Q: A phenylalanine on one strand of the target, a DHH family phosphoesterase from Gammaproteobacteria, offers its aromatic ring to a nanobody.

The target sequence is: MIYVFGHQNPDSDSICSALVTADWLNMLGKFATPFRLGEITPETAFILQQAGVEAPRLLSEDLSGTSVWLVDFTDAEQGPPSLALSNICL

The starting nanobody is: QVQLVETGGGLVQAGGSLRLSCAASGNISSFRNVGWFRQAPGKQRELVAAINRDGNTEYADSVKGRFTISRDNTKGSVYLQMNSLKPEDTAVYYCAAWGSTYYYYLNPYWGRGTQVTVSS

The two are predicted to dock like this:
């Protein structure tokens, strides 16, 4: 399973990129699920509501040994500490 | 809208077997992926097994060789055969469907869950 998520304190770009990237990976025949690392902003909630799309589920589990696909990341410190123990795919 | 209903949970002794079934009220074949997740008390929900439209499967390392997922698109059903059960397998088991071509299905659809309890 590939866990797809953006940085902590997510903005609209990181939330939408996680959703679209996970969908794209599933279309390629992978197993991917979108997540978020924190609460979404009111702006993001409005965008998702207008699109009729639910926000991704909050990821709070240990990422050790988990395959991850990072979207909208510029620094590994934007993620949880266990991210360093994961299998980062991109 | 898709509704998923799990059956086949219960209490079983260690070393025993259970077969979970998941029925969908909608067209489950429109999802690329179907699978089983579990959540033990105080833990996050984790993938147990998944199967895609092409028959490719993925299993959590902790269940490889003991659990088998199967999909019957004719009946619209998903099954999890659980053998050699251990107390560590005790959890609520959720059926999930995801990876649809319809935009409303970007997140997984979840069943209500069925309790599996493995006594030592």
């Amino acid at each position: 399973m590939i866990y797809v998520f953006g940085h902590q304190n997510p903005d609209s770009d990181s939330i939408c990129s996680a959703l679209v990237t996970a969908d794209w990976l599933n279309m390629l025949g992978k197993f991917a699920t979108p997540f978020r690392l924190g609460e979404i902003t009111p702006e993001t909630a409005f965008i998702l509501q207008q699109a009729g799309v639910e926000a991704p589920r909050l990821l709070s589990e240990d990422l050790s040994g988990t395959s991850v696909w990072l979207v909208d990341f510029t620094d590994a410190e934007q993620g949880p500490p266990s991210l360093a123990l994961s299998n980062i795919c991109l | 809208q898709v509704q998923l209903v799990e059956t086949g949970g219960g209490l079983v002794q260690a070393g025993g077997s259970l077969r979970l079934s998941c029925a969908a009220s909608g067209n489950i074949s429109s999802f690329r992926n179907v699978g089983w997740f579990r959540q033990a008390p105080g833990k996050q929900r984790e993938l147990v097994a998944a199967i895609n439209r092409d028959g490719n499967t993925e299993y959590a390392d902790s269940v490889k060789g003991r659990f088998t997922i199967s999909r019957d698109n004719t009946k619209g059903s998903v099954y999890l055969q659980m053998n050699s059960l251990k107390p560590e397998d005790t959890a609520v088991y959720y059926c999930a469907a995801w990876g649809s071509t319809y935009y409303y299905y970007l997140n997984p659809y979840w069943g209500r869950g069925t309790q599996v309890t493995v006594s030592s």

How does the nanobody sit?

A: All structures and outcomes here are computed, with each change judged from a predicted interface rather than measured. Numbering runs sequentially along each chain, not by an antibody scheme. The target's ring, Phe31, meets the CDR1 and CDR2 loops, while CDR3 reaches the helix bearing the target's Leu19 and Asp23 and the loop around its Val53.

Q: What does E58N in CDR2 do?

A: It is predicted to diminish binding. The binder's Glu58 hydrogen-bonds to the backbone of the target's Met1 and rests against its Phe31. With asparagine, the nanobody has no reliable placement, perhaps because the shorter, neutral side chain cannot maintain that link.

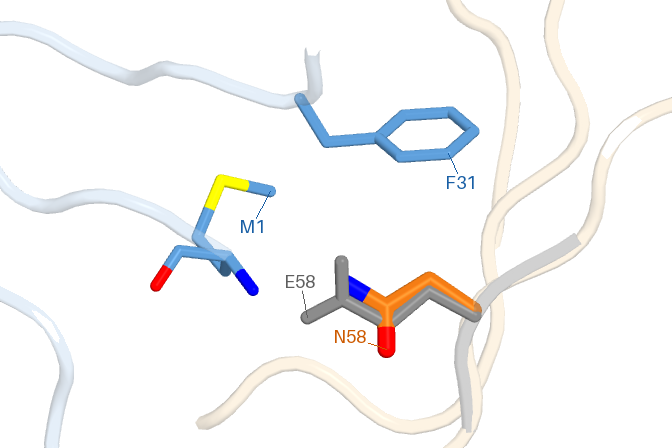
E58N, laid onto the earlier pose, shows the old side chain in gray, the new in orange, and the target's Met1 and Phe31 in blue. Each close-up shows one of several predicted models, with close polar atoms joined by dashes; some don't hold up in repeat predictions, and the text doesn't count them.

Q: And W98Y in CDR3?

A: The calculation disfavors it. The binder's Trp98 lies against the target's Met1 and hydrogen-bonds to its Ala32 backbone. Tyrosine leaves the pose uncertain, suggesting that the indole's size and donor geometry matter.

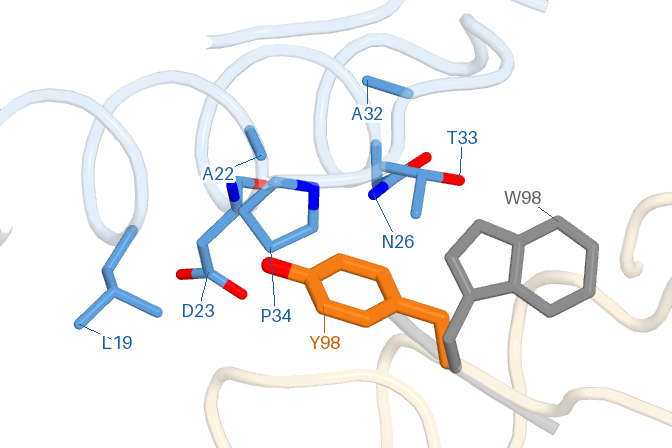
W98Y is shown with target residues including Asn26, Ala32 and Thr33.

Q: How does N52F in CDR2 fare?

A: Predicted binding is reduced. The binder's Asn52 hydrogen-bonds to the target's Gly29 backbone and touches its Phe31. Phenylalanine cannot make that bond and needs more room, which may explain why no dependable pose emerges.

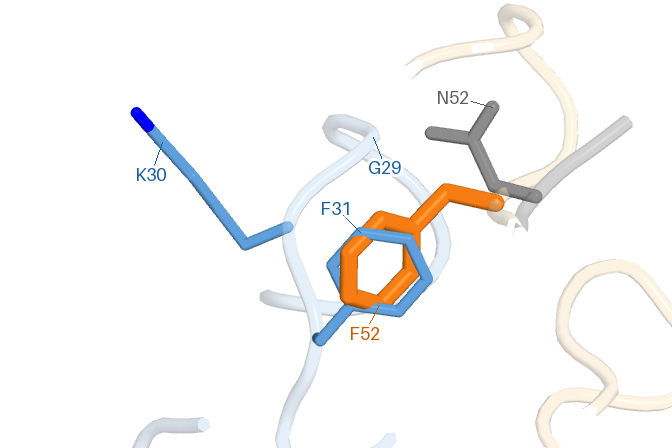
N52F is laid onto the earlier pose beside the target's Gly29, Lys30 and Phe31.

Q: What about E58V with Y103W in CDR3?

A: The pair is predicted to be damaging, and the pose is unresolved. Valine cannot reproduce the bond from the binder's Glu58 to the target's Met1, while the binder's Tyr103 only grazes the target's Val53. The lost glutamate is a plausible cause, though the effects are not separated.

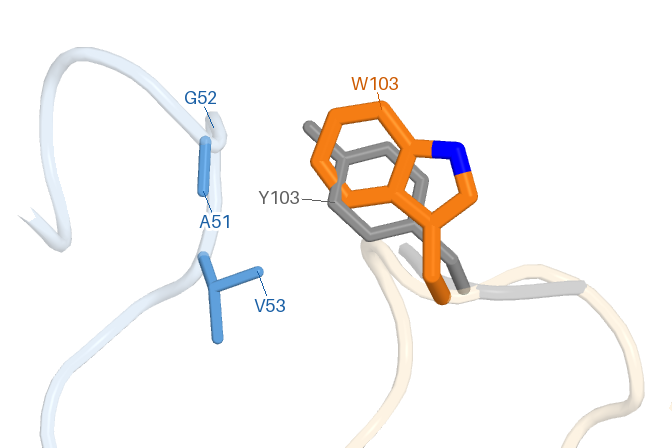
Y103W appears with the target's Ala51, Gly52 and Val53.

Q: What happens with L106G in CDR3?

A: It is predicted to boost binding, and this candidate becomes the current lead. Leucine packs against the target's Leu19, Asp23 and Val53, whereas glycine only brushes its Leu19, Pro34 and Glu54. The binder's Trp98 now reaches the target's Phe31, and its Asn107 meets the target's Pro56 but loses a bond to Glu54. Removing the side chain may let the loop settle differently.

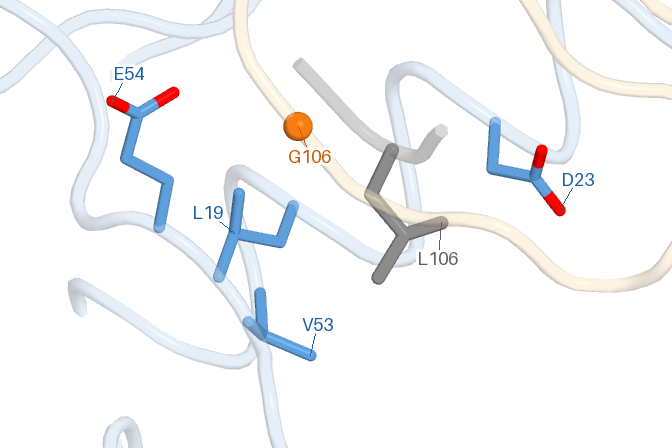
L106G is shown with the target's Leu19, Asp23, Val53 and Glu54.

Q: Does N33S in CDR1 change anything?

A: Predicted binding is essentially unchanged, so the current lead stays. Serine keeps the contact with the target's Phe31 but drops asparagine's hydrogen bond to the target's Asn26, so that bond appears dispensable here.

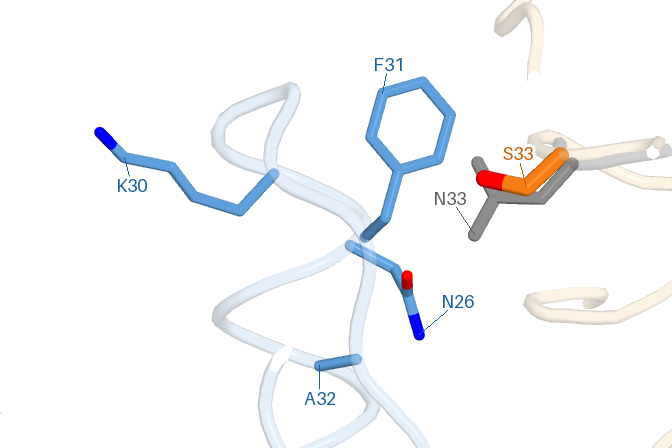
N33S sits near the target's Asn26, Lys30, Phe31 and Ala32.

Q: What of S100T with N107Y, both in CDR3?

A: The calculation strongly disfavors them. In the current lead, the binder's Ser100 skims the target's Asp23, and its Asn107 hydrogen-bonds to the target's backbone at Ala55 and Arg57. The candidate has no trustworthy pose. A bulky ring may not fit where the amide does, but threonine could contribute too.

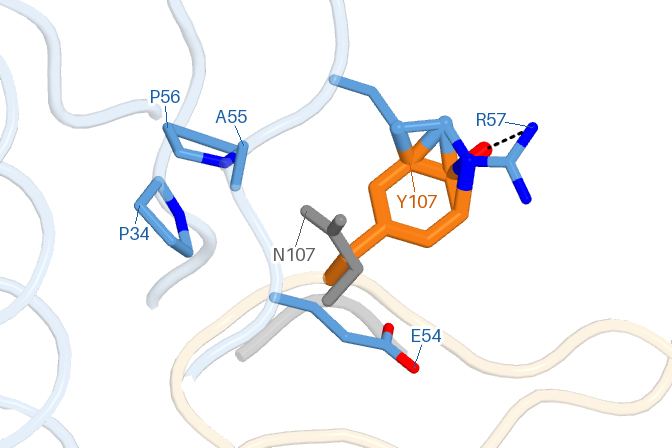
N107Y is drawn with the target's Pro34 and Glu54 through Arg57.

Q: And G99A with N107D in the same loop?

A: Together they are predicted to diminish binding. Alanine packs against the target's Asn26, and aspartate forms a salt bridge with its Arg57. However, the backbone bonds of the binder's Asn107 disappear, as does the bond from its Trp98 to the target's Ala32. Aspartate lacks the amide's hydrogen-bond donor, and the new contacts seemingly do not compensate, though neither replacement is isolated.

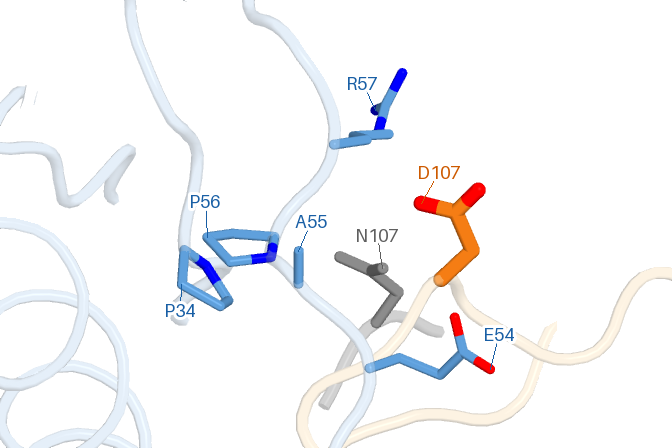
N107D is drawn with the target's Pro34 and Glu54 through Arg57.

Q: How does Y105N in CDR3 turn out?

A: It is predicted to be advantageous and joins L106G in the current lead. Tyrosine lies across the target's Leu19, Asp23 and Val53, while asparagine keeps only Val53. The binder's Gly106 gains a backbone-to-backbone hydrogen bond with the target's Leu19, and its Asn107 regains the bond to the target's Glu54. Less bulk probably lets the main chain approach.

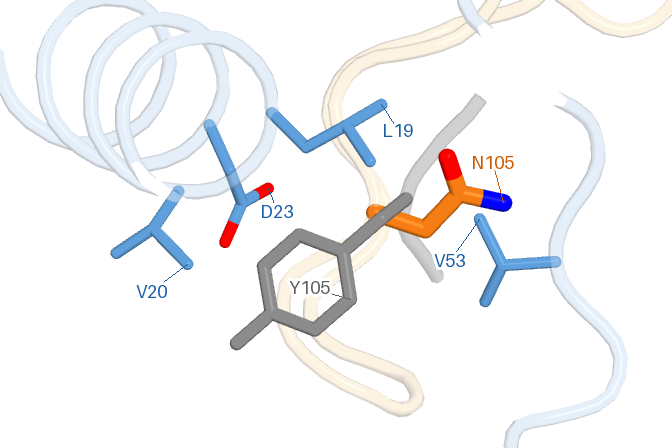
Y105N is shown with the target's Leu19, Val20, Asp23 and Val53.

Q: What about R32K in CDR1 with T57I in CDR2?

A: Predicted binding is improved, and both are carried forward. Like arginine, lysine packs against the target's Met27, but it also hydrogen-bonds to that residue's backbone. Isoleucine, like threonine, hardly reaches the target's Phe31. The binder's Asn56 gains contact with that ring, and its Ser100 backbone bonds to the target's Asp23. Neither replacement can be credited alone.

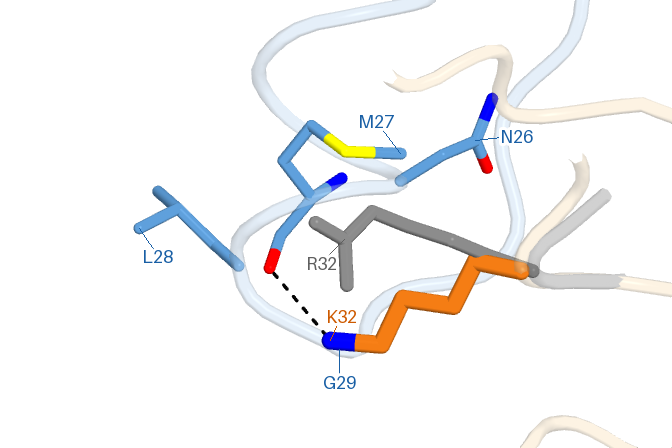
R32K appears beside the target's Asn26 through Gly29.

Q: What does K32Y do?

A: It is predicted to be damaging. Tyrosine lies against the target's Asn26 and Met27 without lysine's hydrogen bond. The binder's Gln44 and Arg45 also lose bonds to the target's Leu58 and Arg57, so the large ring may shift the whole nanobody.

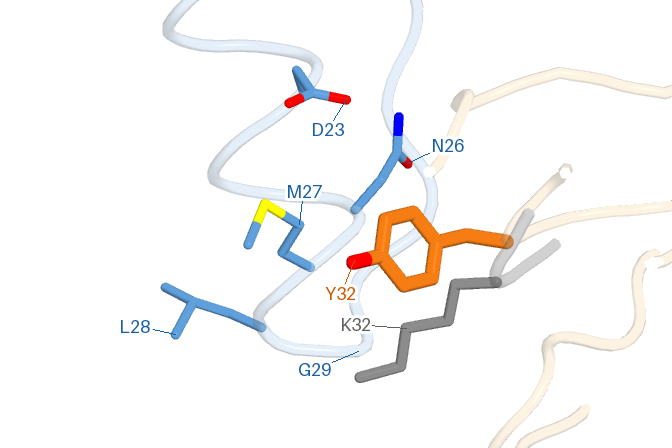
K32Y is shown with the target's Asp23 and Asn26 through Gly29.

Q: And Y103D in CDR3?

A: The calculation favors it, making this candidate the current lead. Tyrosine has no stable contact with the target, and aspartate only grazes the target's Asp23. The contacts do not explain the gain.

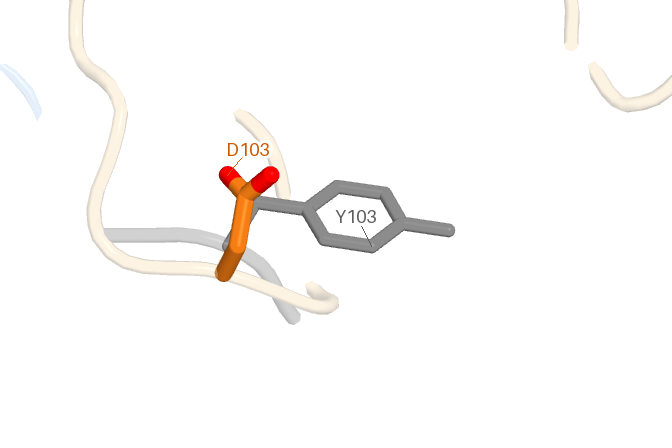
Y103D is shown with no target residue near enough to draw.

Q: How does K32V compare?

A: It is predicted to be tolerated, with no clear gain, so lysine stays. Valine touches the target's Asn26 and Met27 and, like tyrosine, lacks the hydrogen bond. This suggests that tyrosine's penalty comes from its bulk more than from the missing bond.

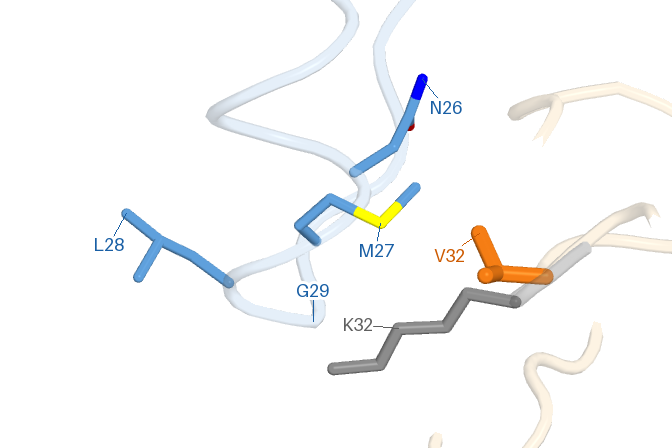
K32V appears beside the target's Asn26 through Gly29.

Q: What about N105D?

A: Predicted binding stays about level, and asparagine is retained. In the current lead it only brushes the target's Leu19, Asp23 and Val53, while aspartate packs against Val53. Modest size seems to matter more here than charge.

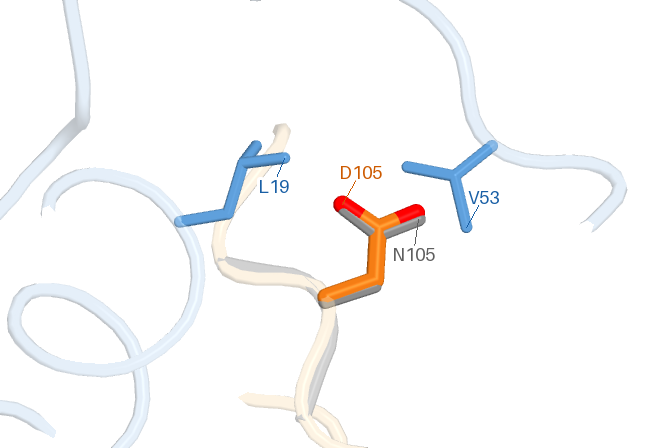
N105D is drawn with the target's Leu19 and Val53.

Q: What follows from N33V with D54Y in CDR2?

A: Predicted binding is sharply reduced, with no reliable pose. The binder's Asn33 bonds to the target's Asn26 and touches its Phe31, while the binder's Asp54 skims the target's Gly29. Serine gives up the same bond harmlessly, so valine's branching or tyrosine's bulk is a likelier cause.

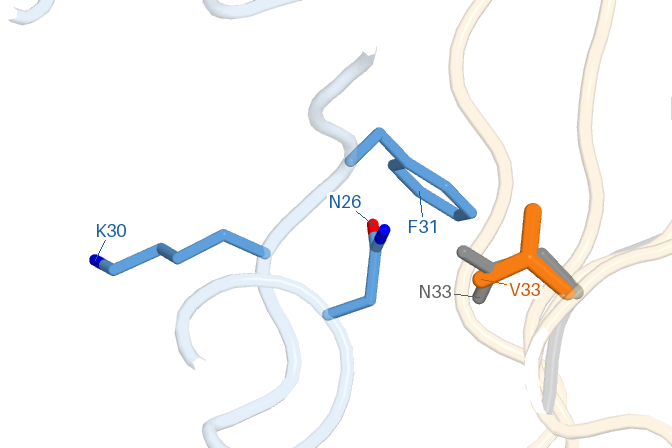
N33V is laid onto the earlier pose near the target's Asn26, Lys30 and Phe31.

Q: And T101V in CDR3?

A: It is predicted to be tolerated but is not adopted. Threonine and valine have similar shapes and both rest against the target's Met27, so the hydroxyl appears unimportant.

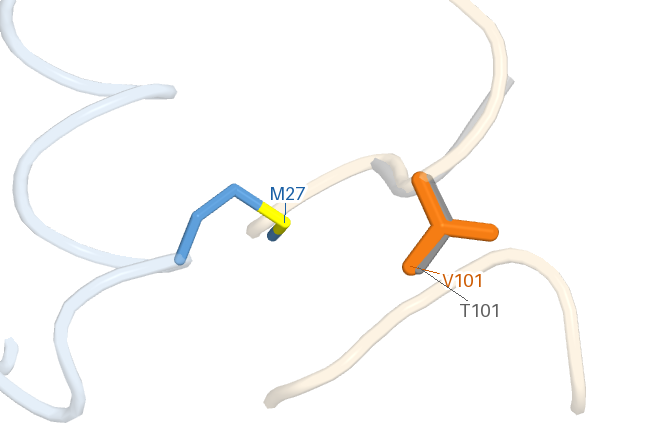
T101V is shown against the target's Met27.

Q: What do I51W and R53N do in CDR2?

A: The pair is disfavored by the calculation. The binder's Ile51 only grazes the target's Phe31, and tryptophan, arginine and asparagine at these positions make no lasting contact. The effect seems indirect: the binder's Lys32 loses its bond to the target's Met27, and its Asn33 leaves the target's Phe31 and switches from the side chain of Asn26 to its backbone.

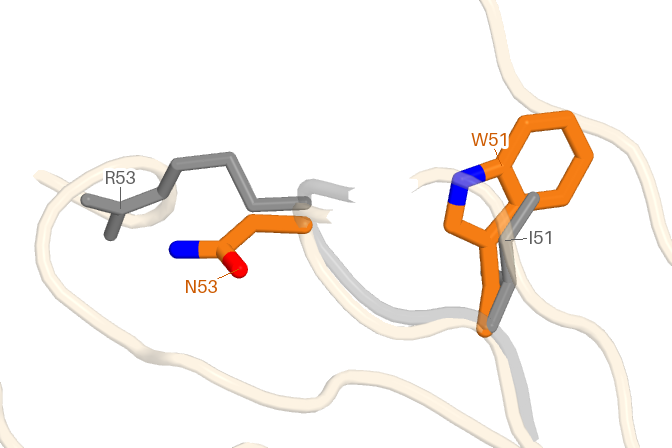
I51W and R53N are shown with the old binder laid onto the new pose and no target residue near enough to draw.

Q: Which design comes out best?

A: The one carrying R32K, T57I, Y103D, Y105N and L106G. Its predicted binding is far better than that of the start, although the modelled interface is only moderately confident.

Its sequence is: QVQLVETGGGLVQAGGSLRLSCAASGNISSFKNVGWFRQAPGKQRELVAAINRDGNIEYADSVKGRFTISRDNTKGSVYLQMNSLKPEDTAVYYCAAWGSTYDYNGNPYWGRGTQVTVSS

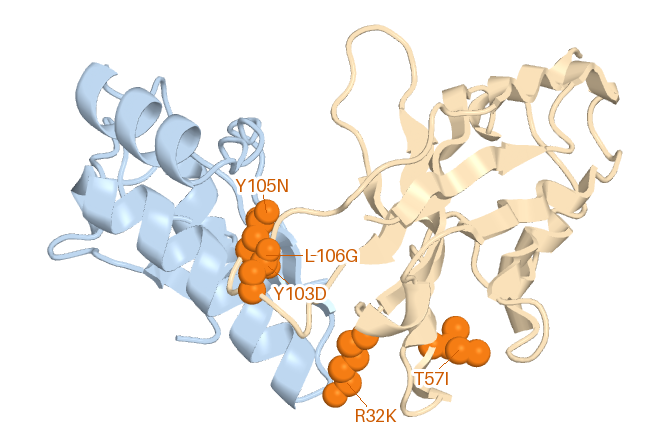
The final complex shows the target in pale blue, the binder in pale orange and the side chains changed from the start as orange spheres.

Q: So what does this target want from a binder?

A: The predictions favor packing around the target's Phe31 and Met1, secured by hydrogen bonds to its backbone. They favor keeping the binder's Asn52 for the target's Gly29, Glu58 for its Met1, and Trp98 for its Ala32. The binder's Asn107 also seems worth keeping for the target's Glu54 loop, though its replacements come only in pairs.

Near the target's Leu19, they favor glycine at binder position 106 and a small polar residue at 105, with aspartate preferred to tyrosine at 103. Against the target's Met27, lysine or valine suits binder position 32, and threonine or valine suits 101, while 33 accepts asparagine or serine. They argue against aromatic rings at binder positions 32 and 52 and against restoring bulk at 105 and 106, where extra side-chain packing appears less valuable than room for the backbone.